User: The target is a methyl-accepting chemotaxis protein from Gammaproteobacteria, and the site lies on its helices. How does the starting nanobody sit there?

Target: MDRPLLLVWQDEFSQQVPIIDEQHRAILATINSLHYFLQQGLEFESLLPTVKLLISYIVFHYKTEEGILNSTEYPELKNYQQLMDNLITEFKVVCEHAKHQKRPEQVLIFLKDWWQAHLSEHKTITPYLHDWSGEYCRVDKLGEREK

Starting nanobody: EVQLVESGGGLVQPGGSLRLSCAASGRTFRNLPFAWYRQAPGKGRELVAGILSFGVTYYADSVKGRFTISRDNAKNTLYLQMNSLRPEDTAVYYCVAFEKPNADFEVDEGSADVYWGQGTLVTVSS

Computed backbone of the complex, before any changes:
């Protein structure tokens, strides 16, 4: 086994916002699982359910951030929403290329690069995540977006 | 709308190197795909390299291995590192921004969804 983990959690990854840190950890764990199975020689097609789970969870994570940023009136919210749309589009391109070229490691490279870009984005959005009043995603209202 | 300003062009010997820069302003740089196009004397504009907002890159076969596109989202700047330059690389180089996600970097003439810089001349000559 060449590397057991693709992305090792670092203390500086914390945004000091518990729900965000929890979701970040879950994303990294799923990326590491994909890395593990590719190292074990699984065919990329066998990993498509895991890839779909991962992108769905990343979208869910952006929706969590979007909900908080909306409630704290982050001024660049529309630009942040566009960034999520770009991610979905570009991830589809990467997955199609990885399948066609039989190079599934390209997906891992993209996810690693995405993680670094996402951490950089947090330099801008985290102050607005700290202002959160805690009104997002109540259990009795799960699935509703706060406006 | 996006404003693009290229720099770094000039005269260089064959085998030399140049680094082109493109400063972007107006709309948020982070969300935009970018490309470098070039137009040699008497020729149409051709795609040289492209980069998506999360760093996926494309290179024309004629420059692959010699040119490197990159972006610095913190500085709102696009780069083209050109190594092992050849006389056929002589052209006006244009920075291009795409208002919508554009994974193939194709442009329609006169499209409102595409922004062009003014161009910077690169001359590769003895």
């Amino acid at each position: 086994m060449d590397r057991p983990l693709l992305l090792v959690w670092q203390d500086e990854f914390s945004q000091q916002v518990p729900i965000i840190d929890e979701q970040h950890r879950a994303i990294l764990a799923t990326i590491n699982s994909l890395h593990y199975f590719l190292q074990q020689g699984l065919e990329f097609e066998s990993l498509l359910p895991t890839v779909k789970l991962l992108i769905s969870y990343i979208v869910f994570h952006y929706k969590t951030e979007e909900g908080i940023l909306n409630s704290t009136e982050y001024p660049e919210l529309k630009n942040y929403q566009q960034l999520m749309d770009n991610l979905i589009t570009e991830f589809k391109v990467v997955c199609e290329h990885a399948k066609h070229q039989k190079r599934p490691e390209q997906v891992l490279i993209f996810l690693k690069d995405w993680w670094q870009a996402h951490l950089s984005e947090h330099k801008t959005i985290t102050p607005y995540l700290h202002d959160w009043s805690g009104e997002y995603c109540r259990v009795d209202k799960l699935g509703e977006r706060e406006k | 709308e996006v404003q693009l300003v290229e720099s770094g062009g000039g005269l260089v010997q064959p085998g030399g190197s140049l680094r082109l820069s493109c400063a972007a302003s107006g709309r948020t740089f982070r969300n935009l795909p970018f490309a470098w196009y070039r137009q040699a004397p008497g020729k149409g504009r051709e795609l040289v390299a492209g980069i998506l907002s999360f760093g996926v890159t494309y290179y024309a076969d004629s420059v692959k291995g010699r040119f490197t596109i990159s972006r610095d989202n913190a500085k709102n700047t696009l780069y083209l590192q050109m190594n092992s330059l050849r006389p056929e690389d002589t052209a006006v180089y244009y920075c291009v921004a795409f208002e919508k996600p554009n994974a193939d970097f194709e442009v329609d003439e006169g499209s409102a969804d595409v922004y062009w810089g003014q161009g910077t001349l690169v001359t590769v000559s003895s």

Model: All structures and binding effects here come from computation rather than measurement. Numbering is sequential along each chain, not by an antibody scheme.

In the binder's CDR1, Thr28 and Asn31 hydrogen-bond to target Asn79, and Arg30 forms a salt bridge with target Glu121. CDR2 offers backbone hydrogen bonds to target Glu90 and places its Phe54 among target Leu83, Leu87, Phe110, Trp114 and Ala117.

User: What does Thr28Glu + Ser53Asn do?

Model: The design ranks lower than the start, which remains the incumbent. Binder Glu28 touches target Asn79 but loses threonine's hydrogen bond. Binder Asn53 meets target Asn86, and CDR2 gains backbone bonds to target Glu90, apparently without compensating.

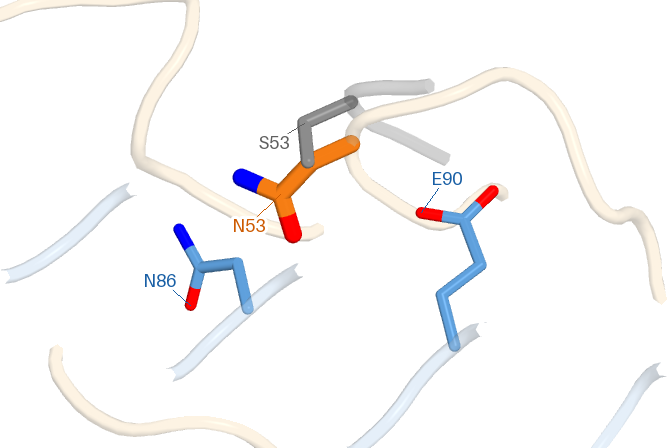
Ser53Asn beside target Asn86 and Glu90, with the old side chain gray, the new one orange and target residues blue. Dashes in these pictures mark polar contacts in a single prediction; the description keeps to bonds found in a majority of the models.

User: And Arg27Gly + Arg30Asn + Leu52Pro?

Model: Predicted binding is greatly reduced, with no reliable placement of the binder. Asparagine cannot reproduce Arg30's salt bridge to target Glu121, and proline may distort CDR2 beside target Glu90, but the effects cannot be separated.

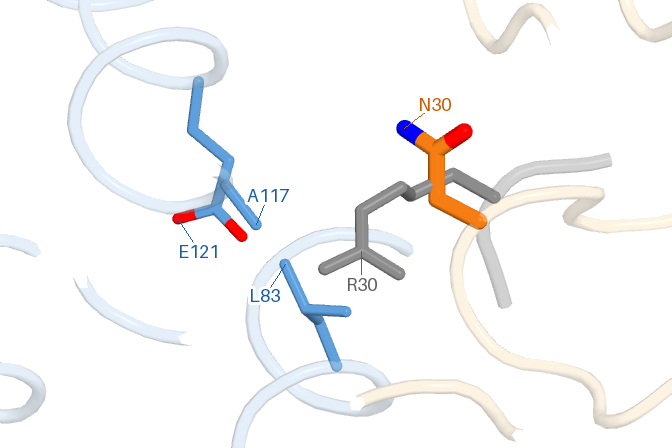
Arg30Asn with target Leu83, Ala117 and Glu121.

User: What about Tyr58Asp?

Model: Predicted binding is essentially unchanged, and the incumbent stays. Neither side chain makes a lasting target contact from this CDR2 position, which probably explains the tolerance.

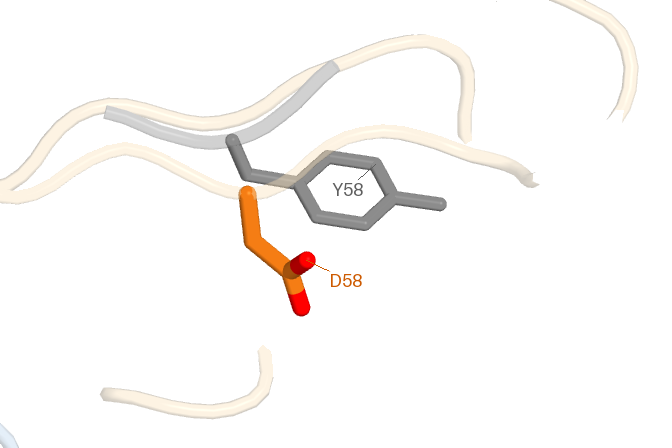
Tyr58Asp, with no target residue near enough to draw.

User: How does Arg30Leu + Leu52His + Gly55Asn fare?

Model: It ranks far lower, and its binding mode is uncertain. Leucine removes the charge that pairs with target Glu121, while the two CDR2 mutations put polar groups where they might crowd target Glu90.

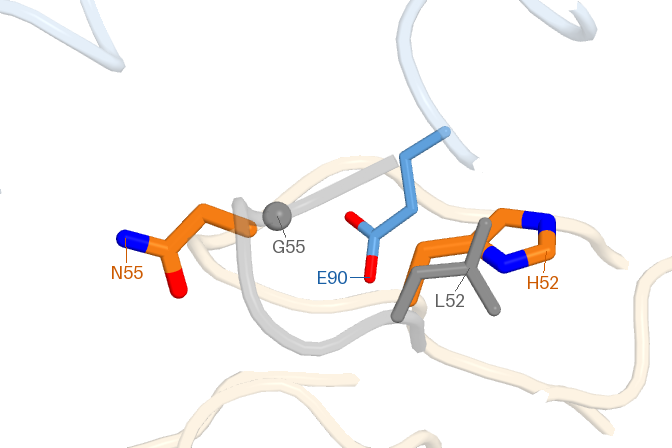
Leu52His and Gly55Asn near target Glu90, overlaid on the incumbent's pose.

User: What happens with Ser53Val + Val56Thr?

Model: Predicted binding is improved, making this the incumbent. Binder Val53 keeps its backbone bond to target Glu90 and adds contact with target Asn86. Position 56 leaves target Phe110 and, as threonine, bonds to Glu90 through both backbone and hydroxyl, good partners for a carboxylate. Binder Arg27 also gains a hydrogen bond to target Gln82. Either mutation, or both, could be responsible.

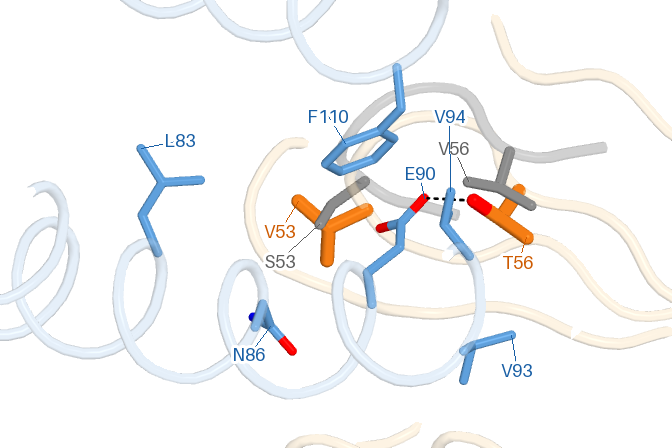
Ser53Val and Val56Thr among target Leu83, Asn86, Glu90 and Phe110.

User: From there, Phe54Lys + Phe98Met?

Model: This is expected to be a much weaker binder, and no dependable complex emerges. It removes the ring lying against target Leu83, Leu87, Phe110 and Trp114. Binder Phe98 in CDR3 has no steady target contact but might support the loops, so the cause is unresolved.

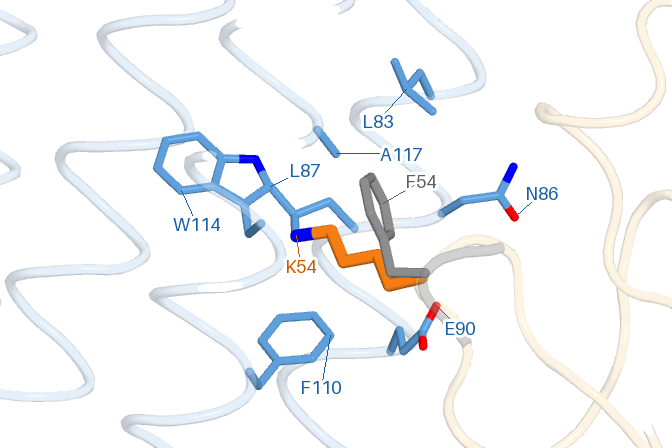
Phe54Lys overlaid on the incumbent's pose, near target Leu83, Leu87, Phe110 and Trp114.

User: And Phe54Lys + Glu99Asp + Pro101Val?

Model: Predicted affinity is higher, and all three mutations carry forward. Binder Lys54 gives up target Leu83, Trp114 and Ala117, but still lies along Leu87 and Phe110 and forms a salt bridge with target Asp113. A hydrocarbon stem with a charged tip plausibly suits this acid-edged hydrophobic patch.

In CDR3, Glu99's backbone bond to target Gln82 and Pro101's contacts with target Asp85, Asn86 and Thr89 give way to backbone bonds from both positions to Asn86. CDR1 releases target Asn79. No single mutation earns the credit, but Lys54 is evidently acceptable in this company.

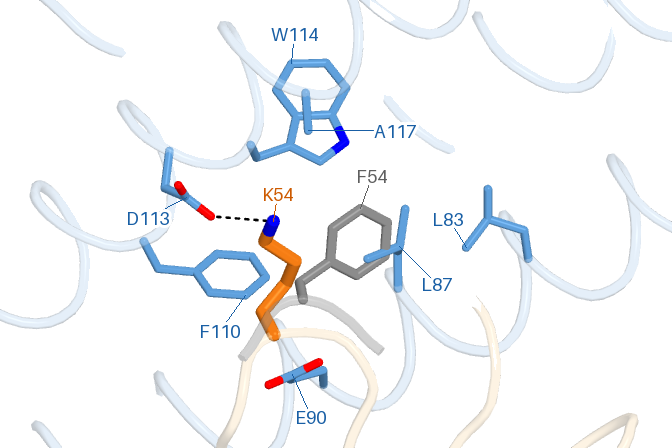
Phe54Lys with target Leu87, Glu90, Phe110 and Asp113.

User: What does Val53Ser do on its own?

Model: It sharply reduces predicted binding. In the incumbent, Val53 nestles against target Leu83 and Leu87. Serine trades those contacts for another hydrogen bond to target Glu90, the binder shifts, and its Lys54 loses a backbone bond to Glu90. Nonpolar contact seems worth more here than the added polar bond.

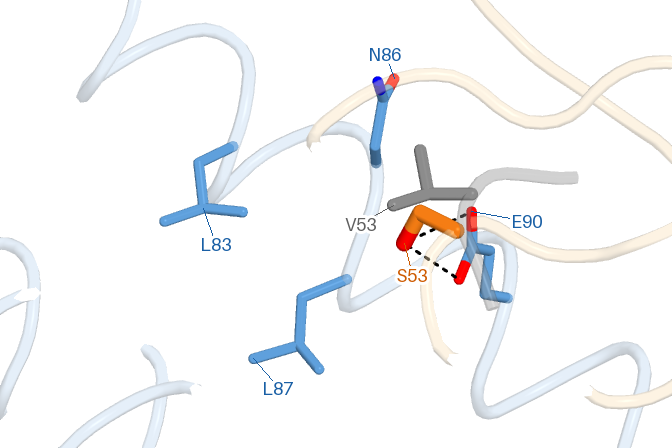
Val53Ser with target Leu83, Asn86, Leu87 and Glu90.

User: How about Thr56Glu?

Model: Predicted affinity is far lower, without a trustworthy pose. The hydroxyl that bonds to target Glu90 is replaced by a carboxylate, so repulsion between the acids is a likely contributor.

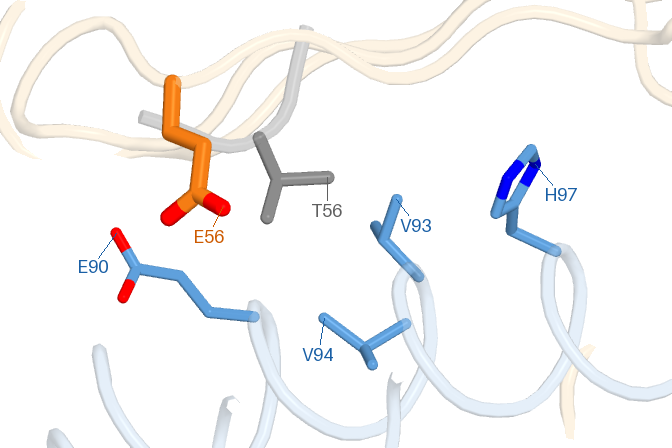
Thr56Glu near target Glu90, Val93, Val94 and His97.

User: And Val53Lys?

Model: The design ranks far lower and cannot be placed with confidence. Although target Glu90 is nearby, valine's side chain faces target Leu83 and Leu87, where a long, charged residue probably fits poorly.

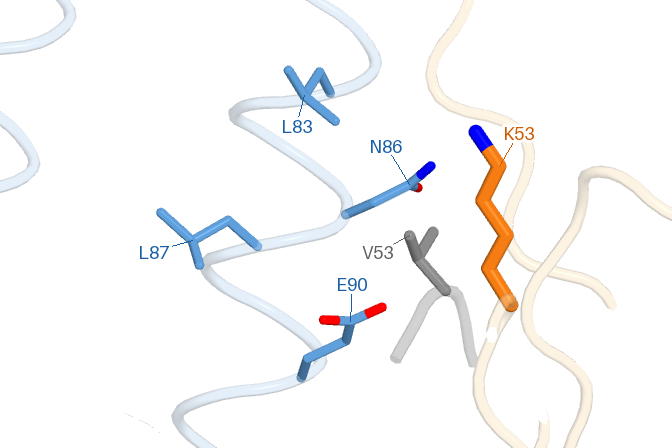
Val53Lys beside target Leu83, Asn86, Leu87 and Glu90.

User: What comes of Leu52Tyr + Val53Arg + Asn102Thr?

Model: A much weaker binder is expected, with its orientation unresolved. In the incumbent, Leu52 touches target Glu90 and Val93, while binder Asn102 only grazes target Thr89. Arginine may repeat lysine's difficulty at position 53, though this design does not isolate it.

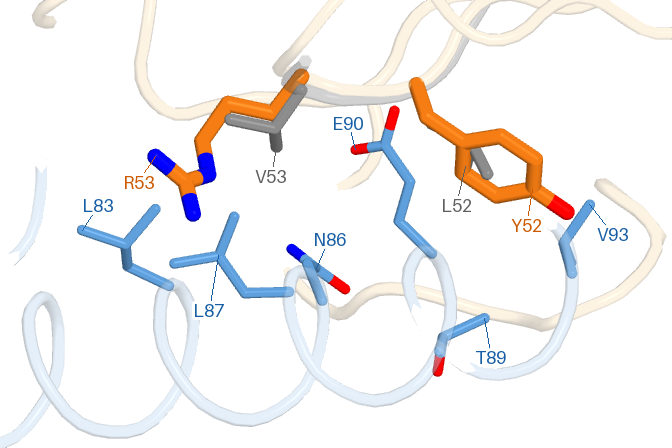
Leu52Tyr and Val53Arg on the incumbent's pose, with target Leu83, Leu87, Glu90 and Val93.

User: What about Leu52Phe?

Model: It ranks higher and becomes the incumbent. Phenylalanine rests against target Glu90 and Val93, as leucine does, and binder Val101 gains contact with target Asn86. The broad ring may cover the helix better, but its unchanged partners do not establish why.

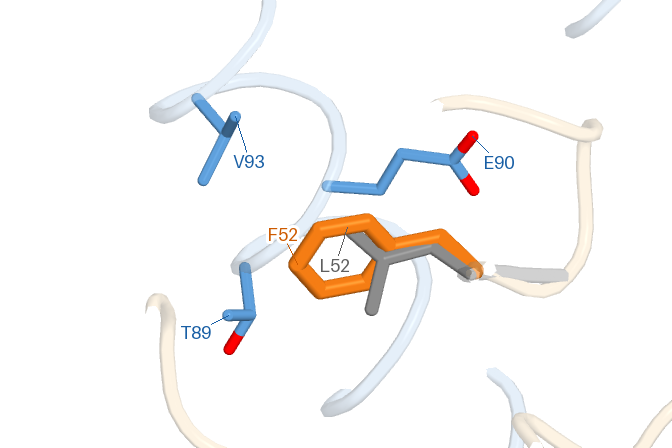
Leu52Phe with target Thr89, Glu90 and Val93.

User: How does Arg27Asn + Phe52Ile compare?

Model: Predicted binding is strongly reduced, leaving no clear docking arrangement. The shorter asparagine may not reach target Gln82 as arginine does, and branched isoleucine may fit target Glu90 and Val93 less well than the ring.

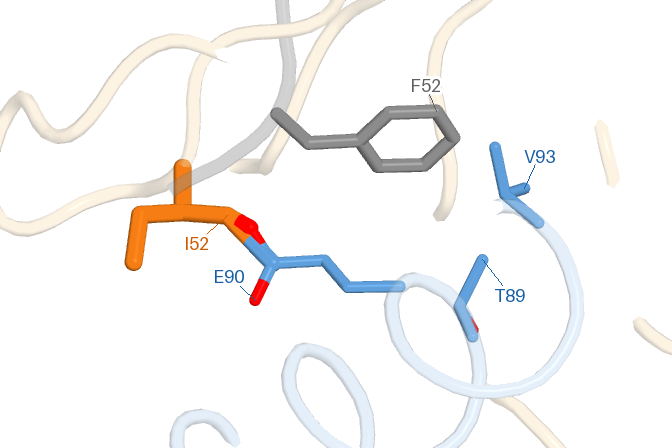
Phe52Ile beside target Thr89, Glu90 and Val93.

User: And Arg27Gln + Val53Lys + Thr56Val?

Model: This ranks far below the incumbent, with no credible pose. It includes Val53Lys, already unfavorable alone, removes the hydroxyl that bonds to target Glu90, and changes the partner of target Gln82.

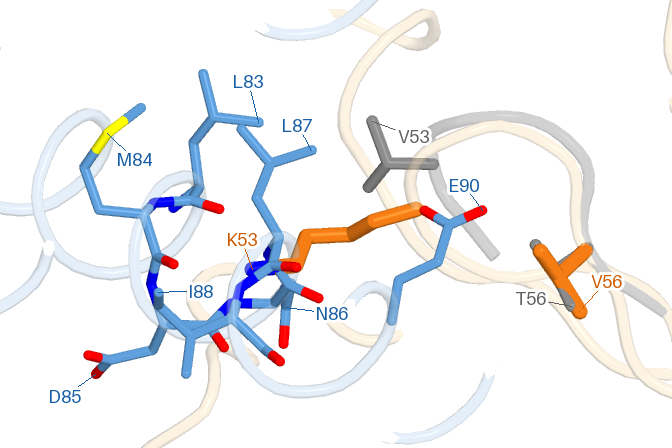
Val53Lys and Thr56Val on the incumbent's pose, near target Leu83, Leu87 and Glu90.

User: What does Pro33Ile + Lys54Asn + Thr56Lys give?

Model: Much lower predicted affinity, and an uncertain complex. Binder Pro33 in CDR1 normally touches target Asn86. Asparagine lacks lysine's reach and charge toward target Phe110 and Asp113, and Lys56 probably cannot copy threonine's close bonding to target Glu90, despite its complementary charge.

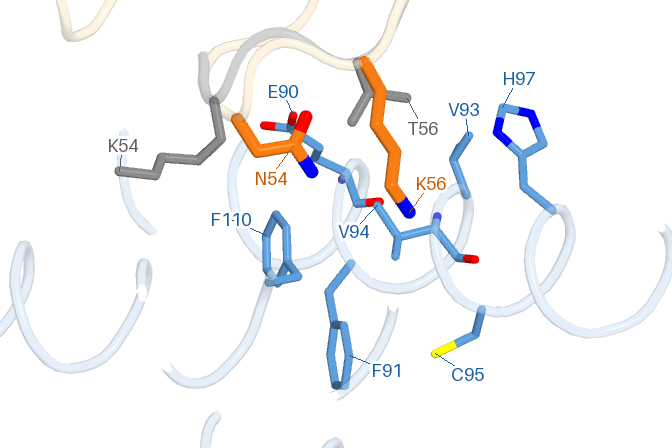
Lys54Asn and Thr56Lys on the incumbent's pose, with target Glu90, Val94 and Phe110.

User: And Thr56Arg + Thr57Tyr + Val101Thr?

Model: Predicted binding is heavily reduced, and the new contacts cannot be read reliably. Arginine may be too large for threonine's place against target Glu90 and Val94. Binder Thr57 only brushes target His97, and binder Val101 meets target Asn86, but changing them may also contribute.

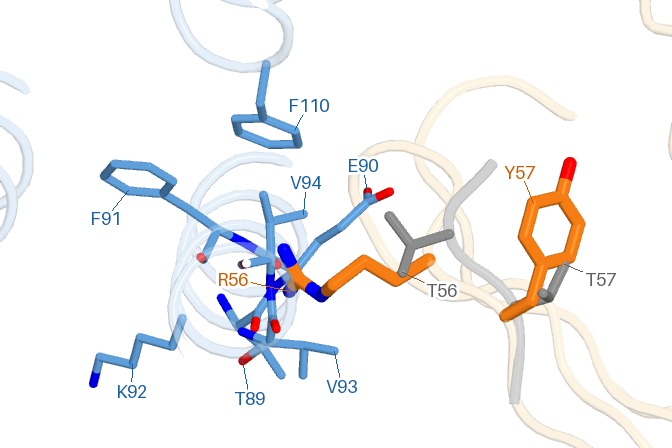
Thr56Arg and Thr57Tyr on the incumbent's pose, near target Glu90, Val93 and Val94.

User: Which design is best overall?

Model: The one carrying Leu52Phe + Ser53Val + Phe54Lys + Val56Thr + Glu99Asp + Pro101Val. It ranks far higher than the start, with a confidently predicted interface.

Final design: EVQLVESGGGLVQPGGSLRLSCAASGRTFRNLPFAWYRQAPGKGRELVAGIFVKGTTYYADSVKGRFTISRDNAKNTLYLQMNSLRPEDTAVYYCVAFDKVNADFEVDEGSADVYWGQGTLVTVSS

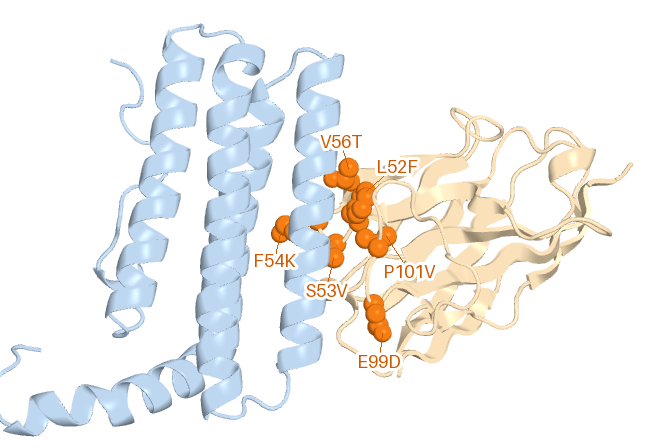
The final complex, with the target pale blue, the binder pale orange and side chains that differ from the start as orange spheres.

User: What does this target want from a binder?

Model: The predictions favor a CDR2 that surrounds target Glu90 with backbone hydrogen bonds from binder positions 53 to 56. They prefer phenylalanine at 52 against target Val93, compact nonpolar valine at 53 against target Leu83 and Leu87, and threonine at 56 for its hydroxyl. Lysine at 54 spans target Leu87, Phe110 and Asp113, though it is favored only alongside binder Asp99 and Val101, whose backbones bond to target Asn86. Binder Arg27 adds a bond to target Gln82.

They disfavor serine or long, charged residues at 53 and an acid at 56. Designs with basic residues at either position also rank far lower, suggesting that Glu90 is better met by well-placed hydrogen bonds than by opposite charge alone.